User: How does this starting nanobody sit on its target, bacterial 7,8-dihydroneopterin aldolase?

Target: MTQTDISKLDRIVIRDLLVRGVVGVNAEERLNRQDILINVTLWVDLRPASASDDIADTANYRTITKALIAHVEDAAPRLVERLALDLVRLCFEKEARVQAVELTVEKPGALRFARSVGVTLYRERKELLTW

Starting design: DVQLQASGGGSVQAGGSLRLSCVASQNISSMFSVGWYRQVPGSQRERVALITSVRINYAGSVEGRFTISRDNAKNSIYLQMNNLKPEDSAVYYCRARDFDIYWGQGTQVTVSS

Modelled complex:
């Protein structure tokens, strides 16, 4: 099996996906939805789709986006780290062509004097069972 | 267009058990999530347990006492409720979600001291 060279893959970007959900440990955060800002980069070989002009040959970012929105709205995790990991797993699960994911979850306005606080995860499909 | 039928509610004494069932009118294996919510009069529905493709999520107040499961062959979702407490008394609703949210009719659970 040939090891995939991520540096030679193309990228699909989902930028500034804004969803309201529950995340956090304090009492106010547990009871109230807040804005959650998500940025995703998906590493995918886009050459087949570019040649065929066929949606079956690419990663369906619409399906991924729908799954991310539903999870943010429903999951109510305590930590942004757990939310981010769940969202990364959803990206891999919804599209087999995706070989790597970088995903940022931010809570805008959650800290005094900061525009946002959040986490960025980078994960590769070949490591899926270890994380 | 997905219909959900919840059943299995009833009255029990504290410490008792109940098992709720929910049957869907069509295949639910592709749903983003399936689960159970509950509502006390005057309050909003709250999540009790939710199955997604990546996690099973429980409300903190029921963790360790309730177990959600699904049977895709029967298009069914179950909630096993053990060690019931009076504060678990509510109307329980099953829920399935893709882009749309589908709610079942509620089933009453009443736990007496």
């Amino acid at each position: 099996m040939t090891q995939t060279d991520i540096s030679k893959l193309d990228r699909i970007v989902i930028r500034d996906l804004l969803v309201r959900g529950v995340v956090g440990v304090n009492a106010e955060e547990r009871l109230n939805r807040q804005d959650i800002l998500i940025n995703v980069t998906l590493w995918v070989d886009l050459r087949p789709a570019s040649a065929s002009d066929d949606i079956a040959d690419t990663a369906n970012y619409r399906t991924i986006t729908k799954a991310l929105i539903a999870h943010v709205e429903d999951a109510a995790p305590r930590l942004v780290e757990r939310l981010a990991l769940d969202l990364v797993r959803l990206c891999f699960e919804k599209e087999a062509r995706v070989q790597a994911v970088e995903l940022t979850v931010e809570k805008p306005g959650a800290l005094r004097f900061a525009r946002s606080v959040g986490v960025t995860l980078y994960r590769e499909r070949k490591e899926l069972l270890t994380w | 267009d997905v219909q959900l039928q919840a059943s299995g509610g009833g009255s029990v004494q504290a410490g008792g058990s109940l098992r709720l069932s929910c049957v869907a009118s069509q295949n639910i294996s592709s749903m983003f999530s399936v689960g159970w919510y509950r509502q006390v009069p005057g309050s909003q529905r709250e999540r009790v347990a939710l199955i997604t493709s990546v996690r099973i999520n429980y409300a903190g107040s029921v963790e360790g006492r309730f177990t959600i499961s699904r049977d895709n062959a029967k298009n069914s979702i179950y909630l096993q409720m053990n060690n019931l407490k009076p504060e678990d008394s509510a109307v329980y609703y099953c829920r399935a979600r893709d882009f749309d949210i589908y709610w079942g009719q509620g089933t009453q659970v009443t736990v007496s001291s």

Model: All structures and binding effects here are computed, not measured. Numbering runs sequentially along each chain, without an antibody scheme.

The nanobody lies against a mostly helical surface. Its Ser33 in CDR1, Leu50 in CDR2, and Arg95 and Arg97 in CDR3 converge on target Asp74, while its framework Arg47 hydrogen-bonds to the backbone of target Ala75. Binder Phe32 and Phe99 rest against target Lys66, and binder Ser53, Val54 and Arg55 meet the target helix bearing Arg82, Asp86 and Glu93.

Each trial edits the binder and is judged against the baseline, the best design so far.

User: The first trial changes phenylalanine 32 to tyrosine, leucine 50 to alanine and arginine 97 to glutamine. On the target, Phe32 touches Lys66, Ala67 and Ala70, Leu50 touches Asp74, and Arg97 forms salt bridges with Glu73 and Asp74. Does this make a weaker binder?

Model: Yes, a far weaker one is predicted, with no reliable placement on the target. Losing Arg97's charge beside two acidic residues is a plausible cause, though the three edits cannot be separated here.

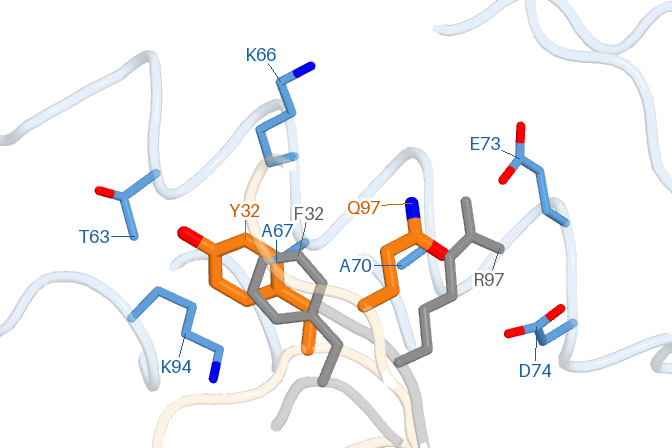
Phenylalanine 32 to tyrosine and arginine 97 to glutamine near target Lys66, Glu73 and Asp74, with old side chains gray, new ones orange and target residues blue. Only one of the repeated predictions is pictured each time, with dashes for its possible hydrogen bonds; the discussion ignores those that don't recur across predictions.

User: At two of those same sites, do phenylalanine 32 to glutamine and arginine 97 to alanine strengthen or weaken the complex?

Model: They weaken it greatly in the prediction, leaving its geometry uncertain. Alanine cannot form salt bridges and glutamine lacks the ring's flat packing surface, so either may contribute.

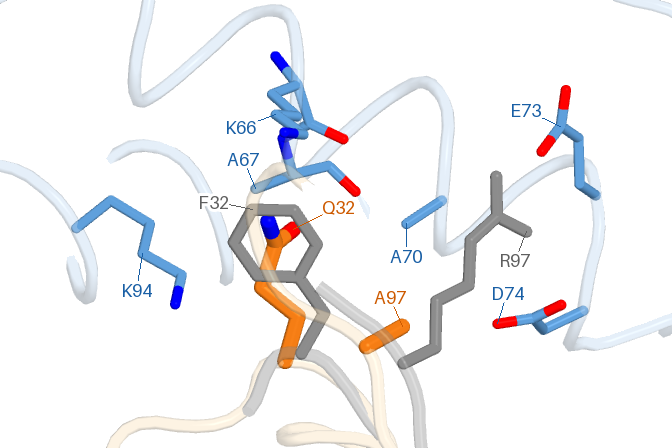
Phenylalanine 32 to glutamine and arginine 97 to alanine near target Lys66, Glu73 and Asp74.

User: Take serine 33 to threonine, leucine 50 to isoleucine and arginine 97 to lysine. All three originals contact target Asp74, Ser33 by a hydrogen bond. Should this enhance or reduce affinity?

Model: It is expected to do neither, so the baseline stays. Lys97 keeps both salt bridges, Ile50 still touches Asp74, and Thr33 keeps the hydrogen bond while packing against target Ala70 and Asp74. Preserving each side chain's character probably explains the tolerance.

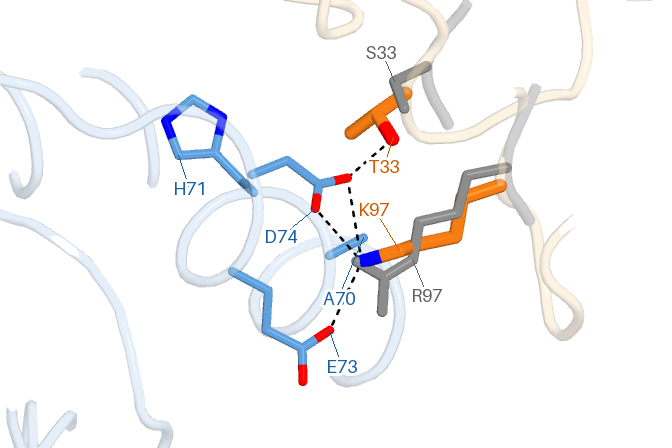
Arginine 97 to lysine and serine 33 to threonine near target Ala70, Glu73 and Asp74.

User: What about leucine 50 to methionine, serine 53 to proline and arginine 95 to glutamine? Ser53 hydrogen-bonds to target Glu93, and Arg95 forms a salt bridge with target Asp74, which Leu50 also touches. Is binding weaker?

Model: Yes, predicted binding is much weaker, and no dependable pose emerges. Glutamine removes a charge, while proline removes a hydroxyl and restricts the backbone. Either could unsettle the interface.

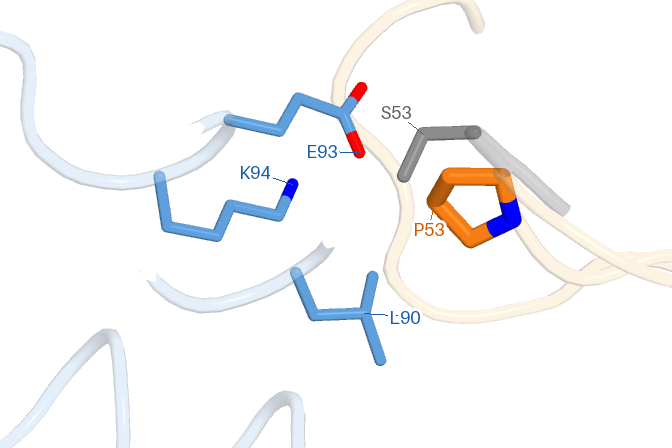
Serine 53 to proline near target Leu90, Glu93 and Lys94.

User: Do leucine 50 to valine and arginine 97 to asparagine, both replacing partners of target Asp74, strengthen or weaken the complex?

Model: They sharply weaken the modelled complex, and its contacts cannot be assigned. Asparagine is short and neutral, so it probably cannot serve the acidic pair as arginine and lysine do.

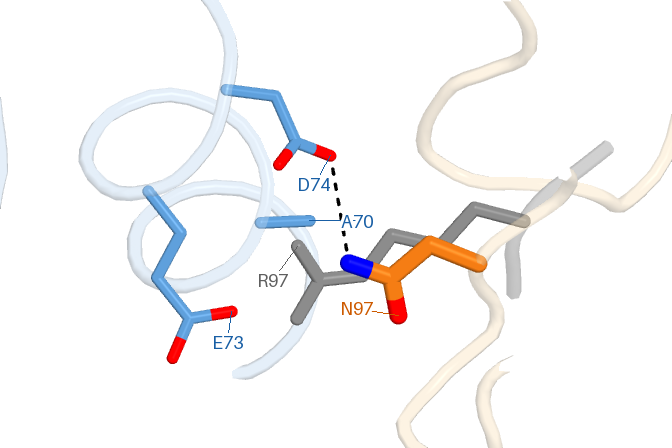
Arginine 97 to asparagine near target Ala70, Glu73 and Asp74.

User: Consider valine 54 to isoleucine with arginine 95 to glutamine. Val54 nestles against target Asp86, Arg89 and Leu90, and Arg95 pairs with target Asp74. Is this affinity-enhancing or affinity-reducing?

Model: It is expected to be strongly reducing, with no convincing bound arrangement. Gln95 now appears in two large losses, which casts suspicion on the missing salt bridge, although isoleucine's extra bulk could also matter.

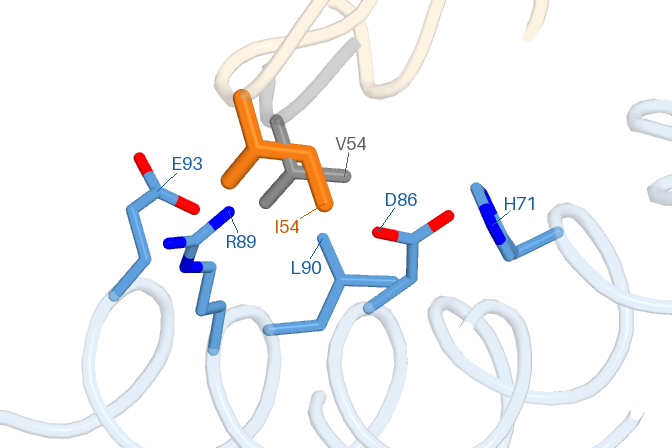
Valine 54 to isoleucine near target Asp86, Arg89 and Leu90.

User: Does phenylalanine 32 to tyrosine alone, altering the ring against target Lys66, Ala67 and Ala70, make a weaker binder?

Model: Not weaker, just about equivalent in the prediction, so it is not kept. Tyr32 touches only Ala70, and binder Ser33 and Thr52 gain packing against target Asp74. This suggests that the first trial's loss owes more to its other edits.

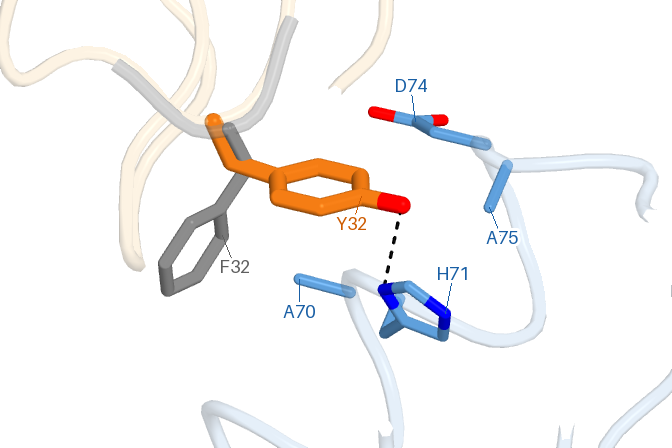
Phenylalanine 32 to tyrosine near target Ala70 and Asp74, with the old binder laid onto the new pose.

User: Does serine 33 to lysine, replacing the hydroxyl bonded to target Asp74, strengthen or weaken the complex?

Model: It is computed to weaken it severely, leaving no trustworthy pose. Lysine's charge complements aspartate, but its long side chain may not fit where binder Arg95 and Arg97 already supply positive charge.

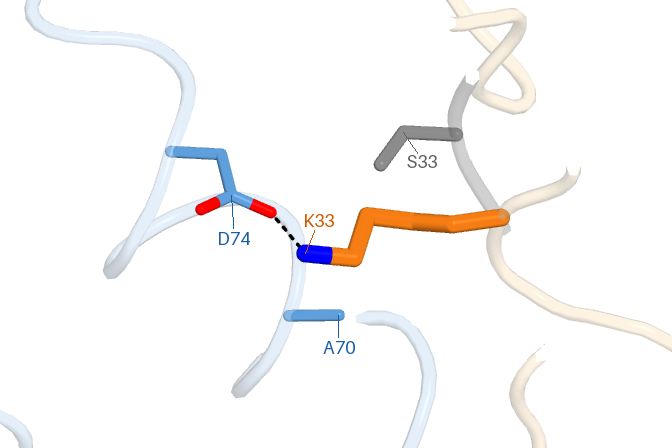
Serine 33 to lysine near target Ala70 and Asp74.

User: Next come leucine 50 to histidine, arginine 55 to aspartate and asparagine 57 to aspartate. On the target, Leu50 touches Asp74, Arg55 pairs with Asp86 close to the positive Arg82 and Arg89, and Asn57 grazes Ala75 and Arg82. Should affinity rise or fall?

Model: It is expected to fall steeply, and the binder's position becomes unclear. The new aspartates might suit the target's arginines but could repel its Asp86, and histidine may disturb the packing at Asp74.

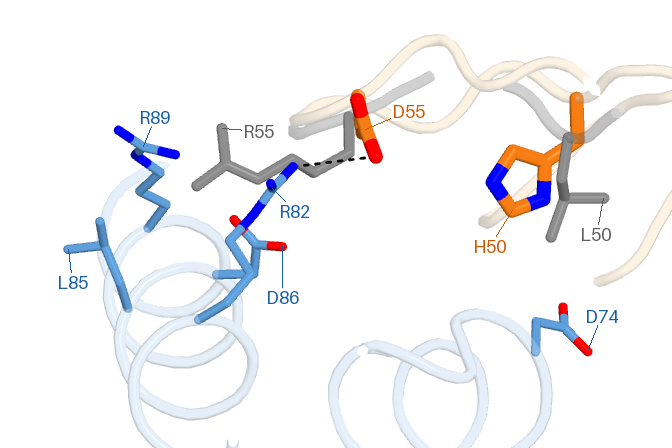
Arginine 55 to aspartate and leucine 50 to histidine near target Asp74, Arg82 and Asp86.

User: Does asparagine 57 to phenylalanine, at that glancing contact with target Ala75 and Arg82, make a weaker binder?

Model: Not weaker; it is predicted to be stronger, in fact, and becomes the baseline. Phe57 packs against target His71 and Ala75, probably covering surface that asparagine leaves exposed. The gain comes even though binder Ser33 loses its hydrogen bond to target Asp74.

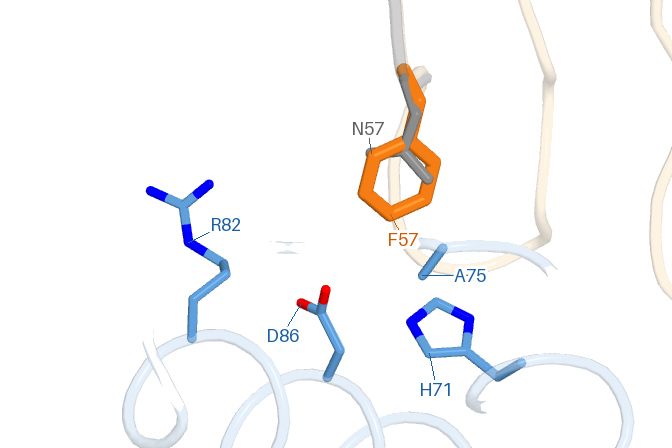
Asparagine 57 to phenylalanine near target His71, Ala75 and Arg82.

User: Now take phenylalanine 32 to tryptophan, serine 33 to threonine and arginine 95 to tyrosine. In this baseline, Phe32 touches target Lys66, Ala67, Ala70 and Lys94, while Ser33 only brushes target Asp74, Arg95's salt-bridge partner. Is the complex strengthened or weakened?

Model: It is greatly weakened in the prediction. Trp32 keeps the same neighbours, and Thr33 and Tyr95 both hydrogen-bond to Asp74, but binder Arg47 loses its bond to target Ala75. A neutral hydrogen bond from position 95 may be a poor substitute for a salt bridge.

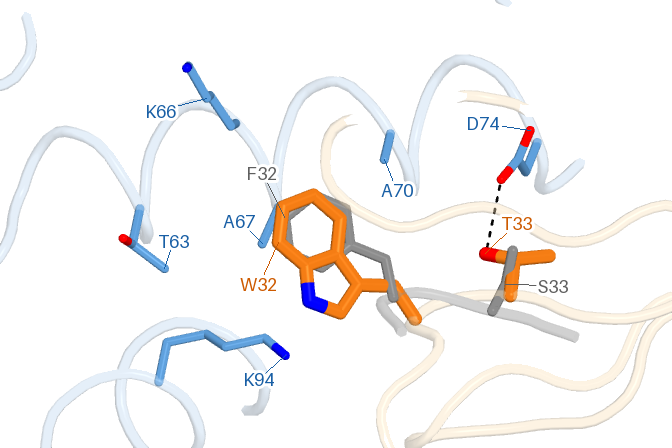
Phenylalanine 32 to tryptophan and serine 33 to threonine near target Lys66, Asp74 and Lys94.

User: Binder Thr52 makes only slight contact with target His71. Is threonine 52 to isoleucine likely to enhance or reduce affinity?

Model: It is expected to reduce it greatly, with no reliable docking. So faint a contact does not explain the loss, though the loop may need a small or polar residue here.

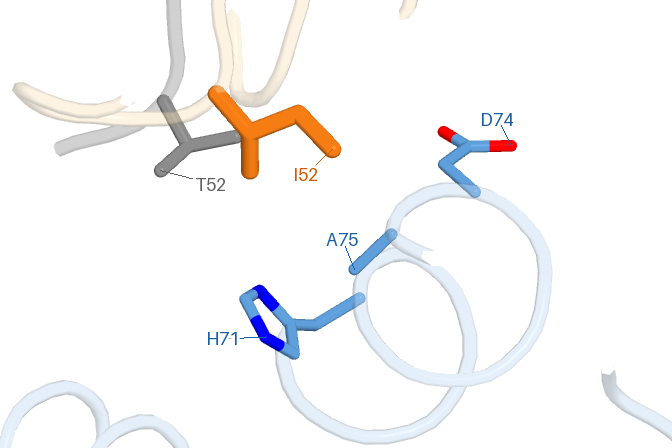
Threonine 52 to isoleucine near target His71, Asp74 and Ala75.

User: What of phenylalanine 32 to aspartate, serine 33 to threonine and phenylalanine 99 to tryptophan? Both rings lean on target Lys66, and Ser33 scarcely reaches target Asp74. Is this a weaker binder?

Model: No, it is predicted to be stronger, and all three edits join Phe57 in the baseline. Asp32 forms salt bridges with target Lys66 and Lys94. Thr33 packs against target Ala70 and hydrogen-bonds to Asp74, while Trp99 stays against Lys66. Pairing an acid with two lysines is an attractive explanation, but no variant isolates it.

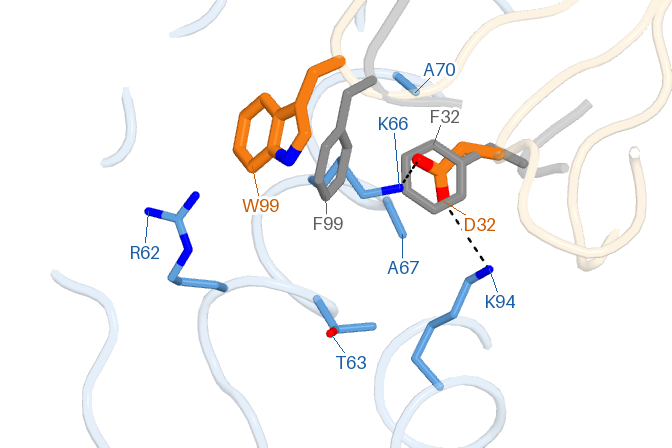
Phenylalanine 32 to aspartate and phenylalanine 99 to tryptophan near target Lys66 and Lys94.

User: Val54 sits against target Asp86, Arg89 and Leu90, and Arg97 still bridges target Glu73 and Asp74. Do valine 54 to histidine and arginine 97 to threonine strengthen or weaken the complex?

Model: They weaken the modelled complex drastically, leaving no credible pose. This again fits a need for positive charge at 97, although the larger, more polar histidine may also fit badly.

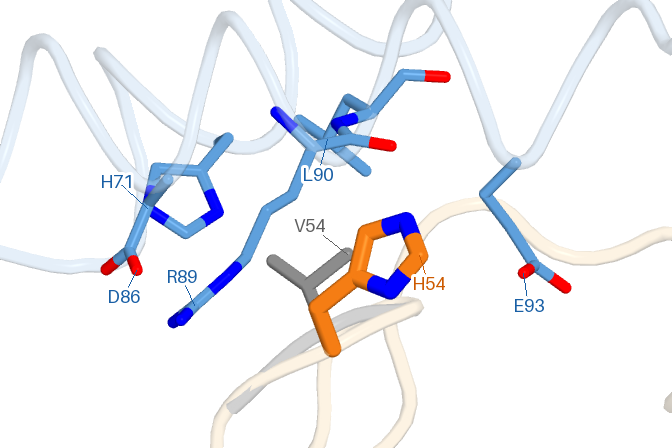
Valine 54 to histidine near target Asp86, Arg89 and Leu90, with the variant laid onto the earlier design's pose.

User: Consider valine 34 to leucine and arginine 55 to serine. Val34 has no lasting target contact, while Arg55 pairs with target Asp86 beside target Arg82 and Arg89. Is this enhancing or reducing?

Model: It is expected to enhance affinity, and both edits enter the baseline. Ser55 hydrogen-bonds to Arg82 and Asp86, so relief from charge repulsion may outweigh the lost salt bridge. Leu34 makes no consistent target contact, but could contribute indirectly.

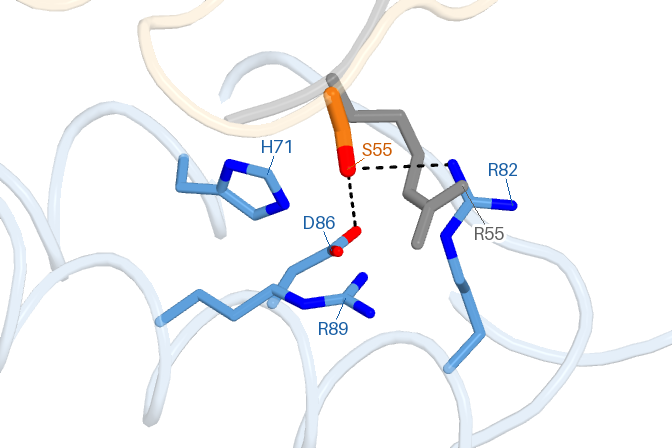
Arginine 55 to serine near target Arg82, Asp86 and Arg89.

User: Binder Ile28 has no regular partner on the target. Does isoleucine 28 to threonine weaken binding?

Model: No, predicted binding is about the same, so the baseline stands. Thr28 also stays clear of the target, which probably explains the indifference.

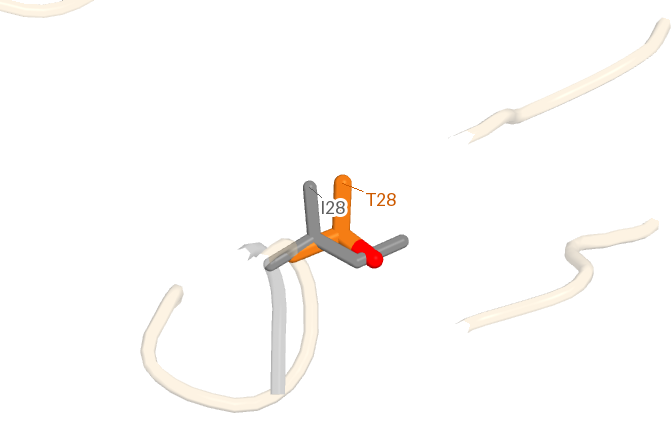
Isoleucine 28 to threonine, with no target residue close enough to draw.

User: Which design is best overall?

Model: It is the one carrying Asp32, Thr33, Leu34, Ser55, Phe57 and Trp99. It is predicted to bind far better than the start, with a confidently modelled interface.

Final design: DVQLQASGGGSVQAGGSLRLSCVASQNISSMDTLGWYRQVPGSQRERVALITSVSIFYAGSVEGRFTISRDNAKNSIYLQMNNLKPEDSAVYYCRARDWDIYWGQGTQVTVSS

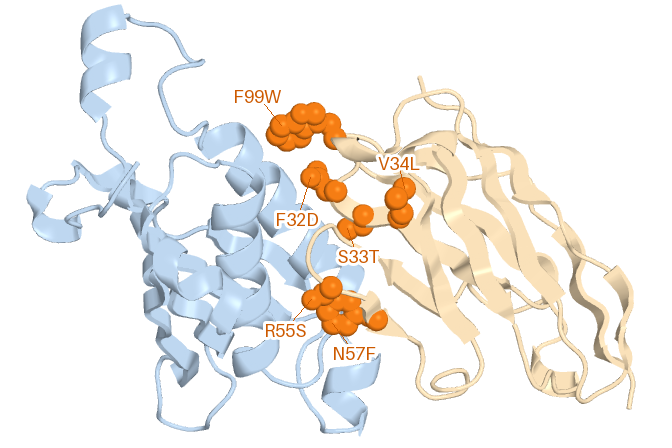
The whole final complex, with the target pale blue, the binder pale orange and side chains that differ from the start as orange spheres.

User: What does this target want from a binder?

Model: The predictions favor positive side chains facing target Glu73 and Asp74: arginine at binder position 95, and arginine or lysine at 97. Every variant lacking either charge fares far worse, though each carries other edits too. Nearby, they favor a small hydroxyl-bearing residue at 33 and leucine or isoleucine at 50, with binder Arg47 holding the target backbone.

Around that core, the clearest gain is an aromatic ring at 57 against target His71 and Ala75. Combined edits also support an acid at 32 between target Lys66 and Lys94, an aromatic at 99, and a small neutral polar residue at 55 beside the target's arginines.

They argue against lysine at 33 and isoleucine at 52, and less directly against proline at 53, larger residues at 54, and aspartates at 55 and 57.